# Substitutions in a minibinder against an Amycolatopsis recombinase

The target was a resolvase/invertase-type recombinase catalytic domain-containing protein from Amycolatopsis.

Target sequence: MTASSLLSVPTLSADDKPTALLPAPPAYGYLRVPVDVPDRRARELELAVIRFAESRSLNFVSFFFDSDFGVRGGFTELVAELVRANARHVVVPSLRHLARHARLQDAMQDRLVLDAGAEVHAVWHSEAGCRERWVSGSAGADA

Starting binder sequence: GEAEVRRELAEIAALLPGASEEARLTYQEIYDFWMEENARLIASGDRERLEEFRRKSFDMLEIFKSLVKRNVAERRRRRGGKGQ

Modelled complex:
């Protein structure tokens, strides 16, 4: 915060500069919330996304929303904002917020990469999938 | 091409009356995404990206159609398989 840091020769700036002086990369949230979900639950998801972004040293900016049906206006607006802001980070509670089917999740992630160079971070990876693979070791011997 | 993808969509739609609610909701998501993205890519003029999107869409729909067919068959077996 001081002028003395600006008067220093640049050769020391990489080692001496506090990381807190550089802005953290921006991150945006994307949620797809069914119309029948209580507001309290939706707010819990939002808080989880924000806390996740902060735990990754990202500067959380705002959310984009869709319902679980219909045109994905929120996703379209998200892509436009990522491009406008040159932002590289999207946070979702889980990949199911993008889509119910893994292949469609992949297609939506492809669009984010191709249009904005952005990657998706999921707060939860899919506990059921991971648990099935690791927890059901005896059952997994058949596969 | 576009015609092949639309044919796949129609074939899957014909299976949906016998499918689970989850399959129907998944189909609706796929249909809405494809319609919007196909139109967007046509408008962009990027023919290479449009053709790749359509090819990937066809592959995805073939996989999903297989899942829907299995879902319909399983549900028929649970109900006695013949509309019993």
């Amino acid at each position: 915060m001081t002028a003395s840091s600006l008067l220093s020769v640049p050769t020391l700036s990489a080692d001496d500069k506090p990381t807190a002086l550089l802005p953290a990369p921006p991150a945006y949230g994307y949620l797809r919330v069914p119309v029948d979900v209580p507001d309290r639950r939706a707010r819990e998801l939002e808080l989880a996304v924000i806390r996740f972004a902060e735990s990754r040293s990202l500067n959380f900016v705002s959310f984009f929303f869709d319902s679980d049906f219909g045109v994905r206006g929120g996703f379209t607006e998200l892509v436009a904002e990522l491009v406008r802001a040159n932002a590289r980070h999207v946070v979702v509670p889980s990949l199911r917020h993008l889509a119910r089917h893994a292949r469609l999740q992949d297609a939506m992630q492809d669009r984010l990469v191709l249009d904005a160079g952005a990657e998706v971070h999921a707060v939860w990876h899919s506990e059921a999938g991971c648990r099935e693979r690791w927890v059901s070791g005896s059952a997994g011997a058949d596969a | 091409g576009e015609a092949e993808v639309r044919r796949e969509l129609a074939e899957i739609a014909a299976l949906l009356p016998g499918a689970s609610e989850e399959a129907r909701l998944t189909y609706q998501e796929i249909y809405d995404f494809w319609m919007e993205e196909n139109a967007r890519l046509i408008a962009s003029g990027d023919r290479e990206r449009l053709e790749e999107f359509r090819r990937k869409s066809f592959d995805m729909l073939e996989i999903f159609k297989s899942l829907v067919k299995r879902n319909v068959a399983e549900r028929r077996r649970r109900r006695g398989g013949k509309g019993q």

Every structure and every effect on binding described here was computed, not measured.

## F33Y+E37D+R40K

In the binder's second helix, Phe33 rested on the target's Leu104, Ala107 and Met108. Glu37 formed a salt bridge with target Arg111, and Arg40 lay against that arginine while pairing with target Asp115. Were the binder to take on F33Y+E37D+R40K, the predicted result would be a large loss of binding, so the starting design remained the parent.

Asp37 kept its salt bridge, but Tyr33 lost Met108. Lys40 lost Asp115 while staying near the like charge of Arg111. Either loss could have mattered, showing that even conservative substitutions can remove useful contacts.

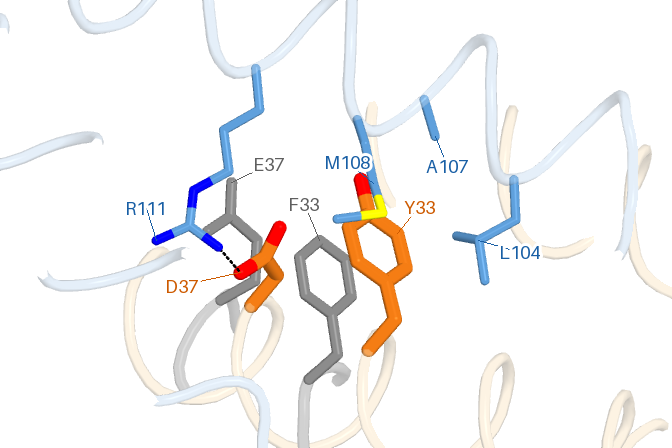
F33Y and E37D beside target Leu104, Ala107, Met108 and Arg111, with old side chains gray, new ones orange and target residues blue. In every panel, a dashed line is a polar contact in that particular model; some don't hold up in repeat predictions, and the text doesn't count them.

## E22W

Glu22, in the binder's second helix, formed a salt bridge with target Arg100. Given E22W, the binder was expected to bind worse, and the substitution was dropped.

The binder settled into a different pose, where Trp22 only grazed the target's Leu104, Met108 and Arg111. The lost charge pair had probably helped to position it.

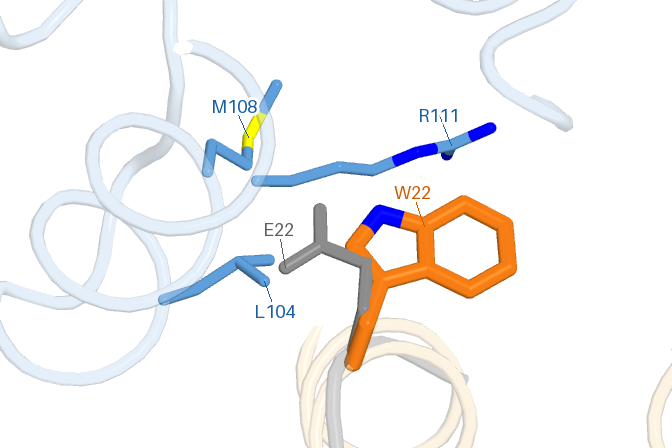
E22W near target Leu104, Met108 and Arg111, with the old binder laid onto the new pose.

## E29R+F33V+F64Y

Binder Glu29 paired with the target's Arg32, Arg72 and Arg100 and hydrogen-bonded to the Arg100 backbone. Phe33 covered the target's Leu104 patch, and Phe64, in the third helix, touched target His101. The binder bearing E29R+F33V+F64Y was predicted to stick far less well than the parent.

No reliable pose emerged. Putting a positive charge among arginines was a likely cause, although the smaller Val33 or the hydroxyl of Tyr64 could have contributed.

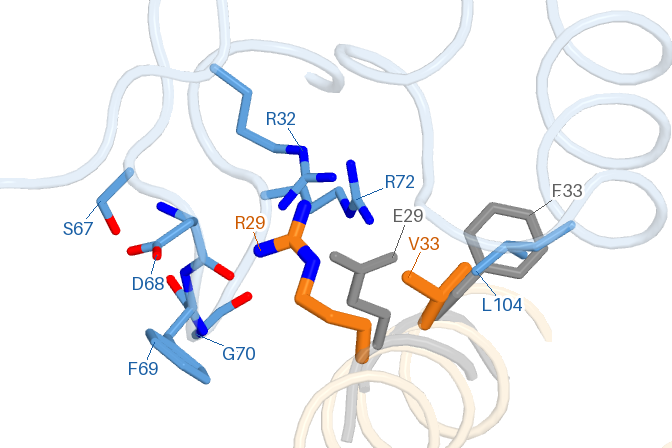
E29R and F33V near target Arg32, Phe69, Arg72 and Leu104, with the variant laid onto the parent's pose.

## D32W+M60Y+L67H

Binder Asp32 grazed target Gly70. In the third helix, Met60 lay against the target's Arg103 and Leu104, and Leu67 brushed His101. The modeled complex suggested that D32W+M60Y+L67H loosened binding, and the parent was kept.

Trp32 settled against Gly70, Tyr60 added a hydrogen bond to the Leu104 backbone, and His67 made no lasting contact. The pose shifted, bringing binder Gln28 onto target Phe69 and taking Phe64 off His101. The new contacts apparently did not make up for that rearrangement.

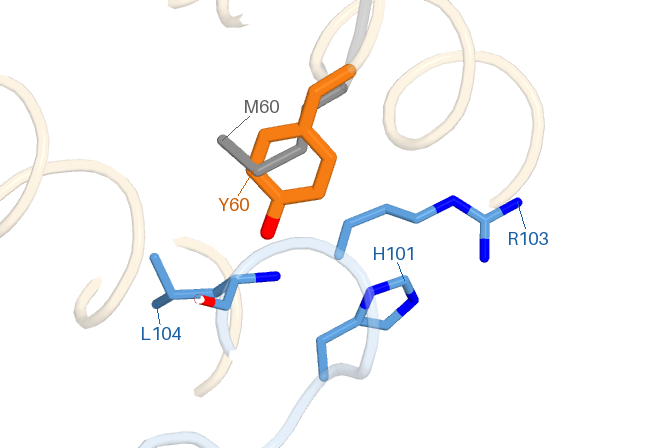
M60Y beside target His101, Arg103 and Leu104.

## T26Y

Thr26, in the binder's second helix, sat against target His101. The computed verdict on T26Y was a large loss.

The variant could not be placed with confidence. Since this was the only substitution, the site probably had room for a compact threonine but not for a tyrosine ring.

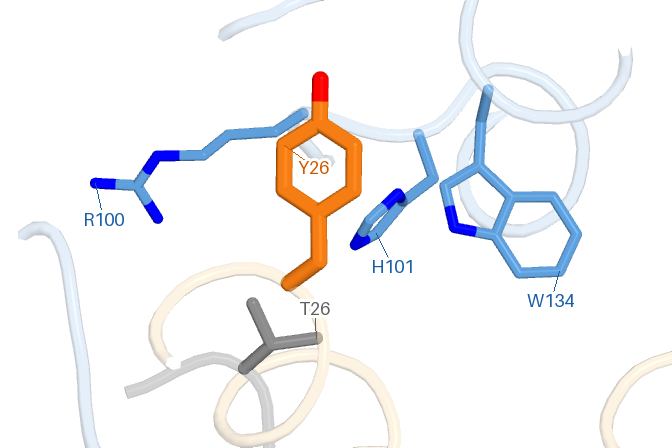
T26Y beside target Arg100, His101 and Trp134.

## E22D+E29K+I63P

Binder Glu22 and Glu29 both paired with target Arg100, while Ile63 in the third helix lightly touched target Arg103. Were the binder to adopt E22D+E29K+I63P, a large loss of binding would be expected.

No dependable complex formed. Asp22 had a shorter reach, Lys29 reversed a charge facing arginines, and Pro63 could have disrupted its helix. Their effects could not be separated.

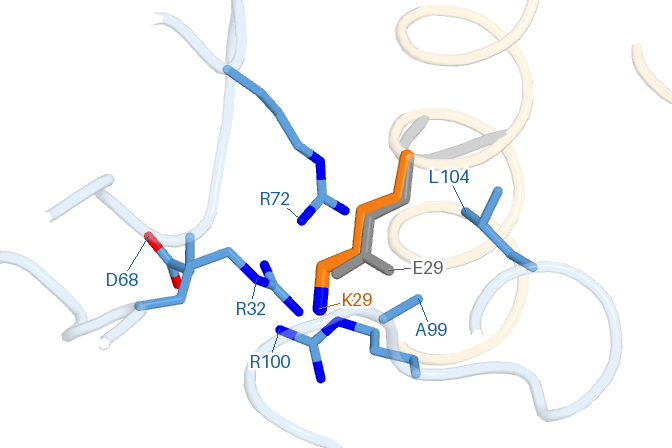
E29K near target Arg32, Arg72 and Arg100, with the variant laid onto the parent's pose.

## L25K+F33W+F53A

Binder Leu25 leaned on target Arg100, and Phe33 on the target's Leu104, Ala107 and Met108. Phe53, in the third helix, had no regular contact with the target. Given L25K+F33W+F53A, the binder was predicted to bind far worse, and the set was discarded.

The pose was uncertain, leaving no contacts to interpret. Phe53 may have supported the binder's own fold, but this variant could not distinguish that from trouble at the interface.

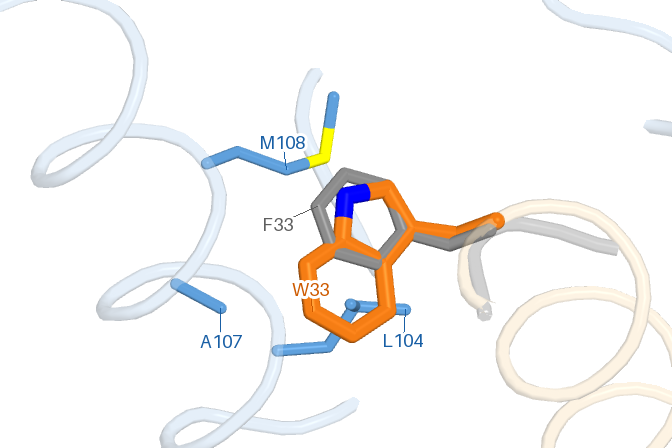
F33W near target Leu104, Ala107 and Met108, with the variant laid onto the parent's pose.

## D32I+E37H+M60G

Binder Asp32 skimmed target Gly70, Glu37 paired with target Arg111, and Met60 covered the target's Arg103 and Leu104. The binder bearing D32I+E37H+M60G was expected to stick far less well than the parent.

It had no convincing placement. His37 gave up a negative charge, while Gly60 removed a packing side chain and probably weakened the helix, so several causes were plausible.

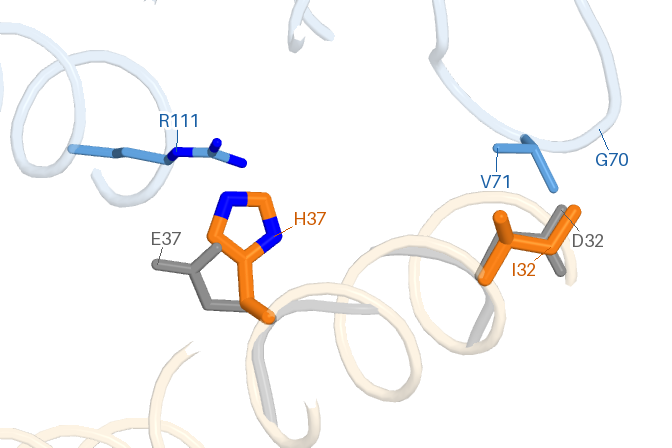
E37H and D32I near target Gly70, Val71 and Arg111, with the variant laid onto the parent's pose.

## F33W

Binder Phe33 lay on the nonpolar patch formed by the target's Leu104, Ala107 and Met108. The modeled complex suggested that F33W alone tightened binding, and this variant became the parent.

Trp33 kept Leu104 and Met108 and extended to the target's Phe75 and Arg111. The larger ring system likely filled this surface more completely. Tryptophan by itself therefore did not explain the earlier result with L25K+F33W+F53A.

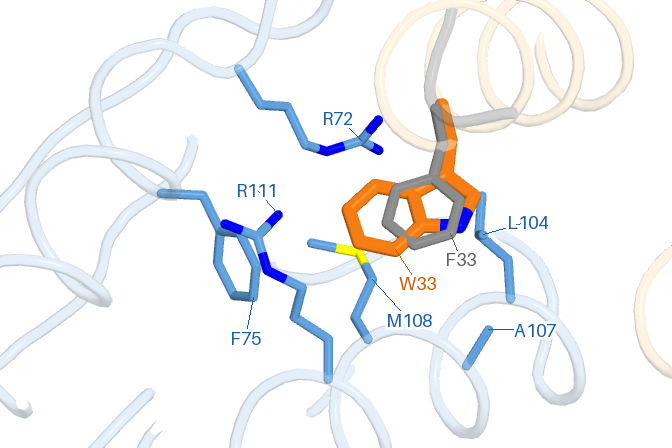
F33W among target Arg72, Phe75, Leu104, Ala107, Met108 and Arg111.

## E29W+R40Q+F64H

Binder Glu29 faced the target's arginine cluster, Arg40 paired with target Asp115, and Phe64 touched target His101. The computed verdict on E29W+R40Q+F64H was a large loss against the new parent.

No trustworthy pose was found. Trp29 and Gln40 both removed charges used in salt bridges, which could have cost more than any added packing returned.

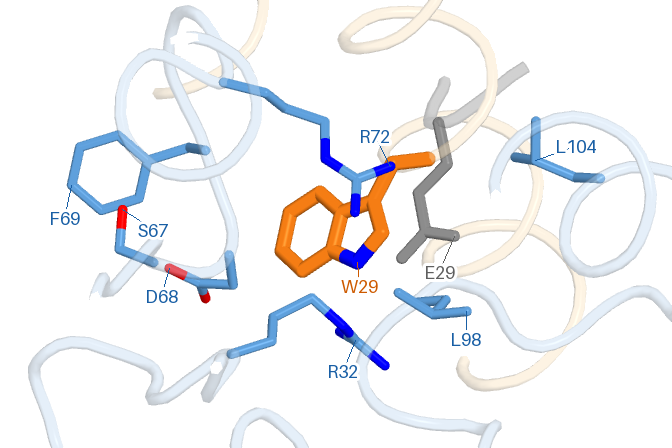
E29W near target Arg32, Phe69, Arg72 and Leu104.

## Q28R+I63D+N71D

Binder Ile63 now rested on target Arg103. Gln28 in the second helix and Asn71 in the third had no persistent target contacts. Were the binder to take on Q28R+I63D+N71D, the predicted result would be improved binding, so all three were carried forward.

Asp63 stayed against Arg103 and added a salt bridge, Arg28 reached target Phe69, and Asp71 remained free. Elsewhere, binder Ile30 and Met60 met target His101 and Glu36 met target Val71, while Glu29 lost its salt bridge to Arg72. The new charge pair was a plausible source of the gain, though it was not tested alone.

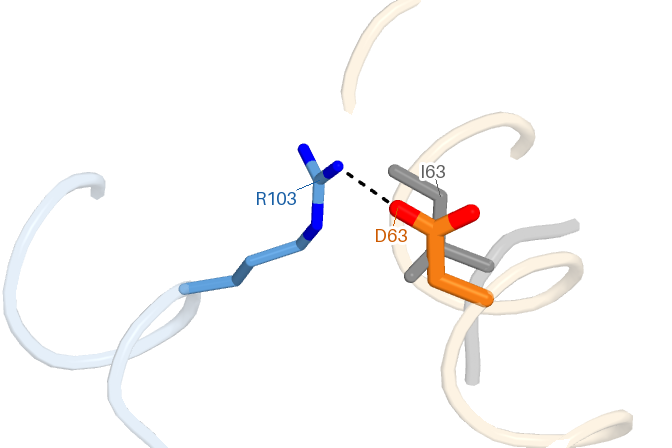
I63D beside target Arg103.

## E29M+D32Y+M60V

Binder Glu29 paired with target Arg32, and it and Asp32 hydrogen-bonded to the target's backbone at Arg100 and Gly70, respectively. Met60 touched the target's His101, Arg103 and Leu104. Given E29M+D32Y+M60V, the binder was expected to bind far worse.

Its position could not be established. Losing both acids probably undermined the polar contacts with the target's loops, and the shorter Val60 may have packed less well.

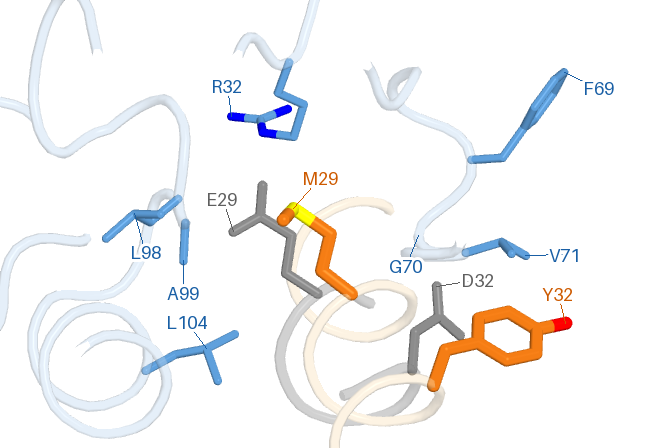
E29M and D32Y near target Arg32, Phe69, Gly70, Val71 and Leu104.

## E29P

Besides pairing with target Arg32, binder Glu29 lay against the target's Ala99 and Arg100 and made hydrogen bonds with Arg72 and Arg100. The binder bearing E29P was predicted to stick less well than the parent, which was retained.

Pro29 kept only the backbone hydrogen bond to Arg72. Binder Ile30, Asp63 and Asp71 gained contacts with the target's Leu104, His101 and Trp134, respectively, while Met60 left His101. These gains apparently could not replace the glutamate, although proline may also have strained the helix.

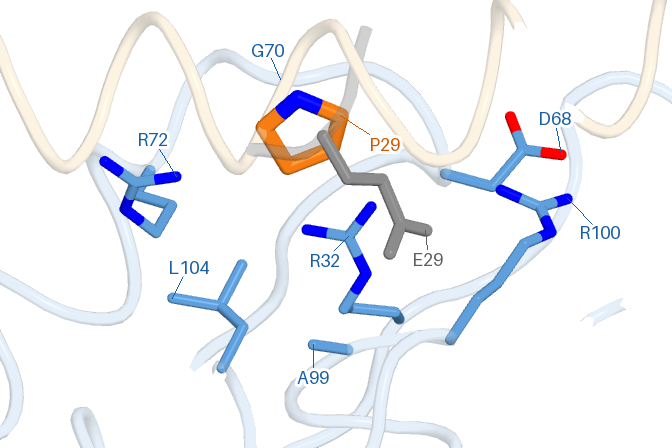
E29P near target Arg32, Arg72, Ala99 and Arg100.

## T26Y+I30Q+R40D

Binder Thr26 and Ile30 both touched target His101, and Arg40 paired with target Asp115. The modeled complex suggested that T26Y+I30Q+R40D greatly loosened binding.

No credible pose emerged, as with T26Y alone, so Tyr26 may have been sufficient cause. Asp40 would also have faced the like charge of Asp115.

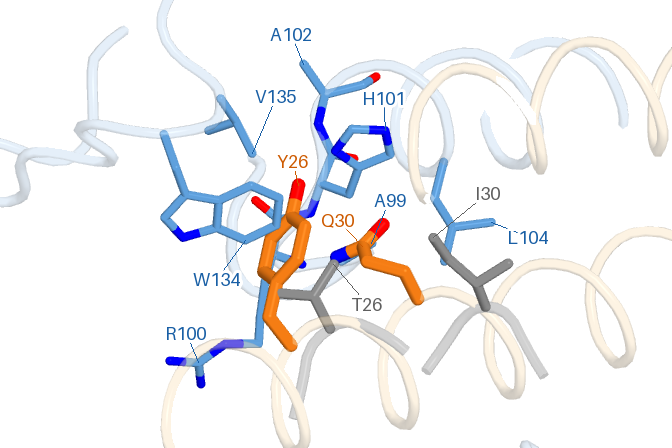
T26Y and I30Q near target Arg100, His101, Leu104 and Trp134, with the variant laid onto the parent's pose.

## I12V+L25K+S66R

Binder Leu25 lay against target Arg100. Ile12 in the first helix and Ser66 in the third made no sustained target contact. The computed verdict on I12V+L25K+S66R was a gain, and this variant became the parent.

Lys25 stayed on Arg100 despite their like charges and also reached target Phe69, perhaps helped by its long, flexible chain. Val12 and Arg66 still had no steady partner on the target, but indirect effects could not be excluded. With both L25K and F33W now accommodated, F53A became the likelier culprit in their earlier combination.

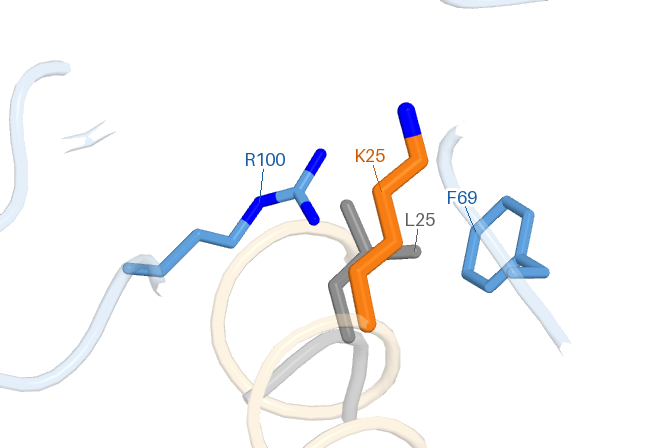
L25K beside target Phe69 and Arg100.

## R28T

Arg28, in the binder's second helix, rested on target Phe69. Were the binder to take on R28T, essentially no change in binding would be expected, and the parent kept its arginine.

Thr28 made no lasting target contact. The contact between Arg28 and Phe69 therefore seemed dispensable, possibly because Lys25 also covered that ring.

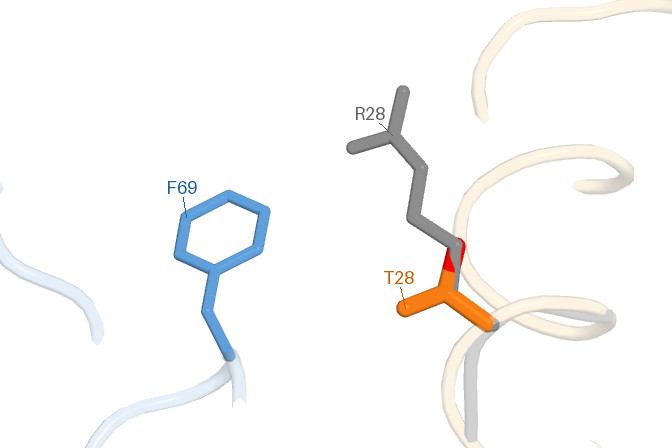
R28T beside target Phe69.

## The resulting design and the target's preferences

The best design carried I12V+L25K+Q28R+F33W+I63D+S66R+N71D. It was predicted to bind far better than the starting design, with a confidently modeled interface.

Final binder sequence: GEAEVRRELAEVAALLPGASEEARKTYREIYDWWMEENARLIASGDRERLEEFRRKSFDMLEDFKRLVKRDVAERRRRRGGKGQ

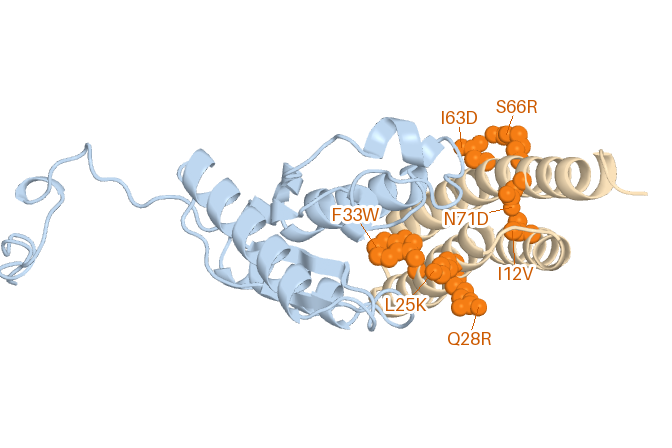
The whole final complex, with the target pale blue, the binder pale orange and side chains that differ from the start as orange spheres.

The predictions favored a large aromatic side chain at binder position 33, over the target's Phe75, Leu104, Ala107 and Met108. Tryptophan there was the only substitution to give a predicted gain on its own. Around it, they favored acids facing the target's arginines: Glu22 for Arg96 and Arg100, Glu29 for Arg32 and Arg100, Glu37 for Arg111, and Asp63 for Arg103. Single substitutions supported Glu22 and Glu29, while the case for the others rested on combinations.

The favored design also matched the target's acids with bases, pairing binder Arg40 and Arg49 with Asp115, and Lys56 with Asp110, although the last two binder positions were never varied. Compact Thr26 and nonpolar Ile30, Met60 and Phe64 surrounded target His101. Lys25 was accommodated beside target Phe69, and position 28 accepted either arginine or threonine.

The predictions argued against tyrosine at binder position 26, tryptophan at 22 and any of the tested replacements for Glu29. Less directly, they discouraged shrinking Met60, replacing Arg40, or stripping away a side chain such as Phe53 that might support the binder's fold.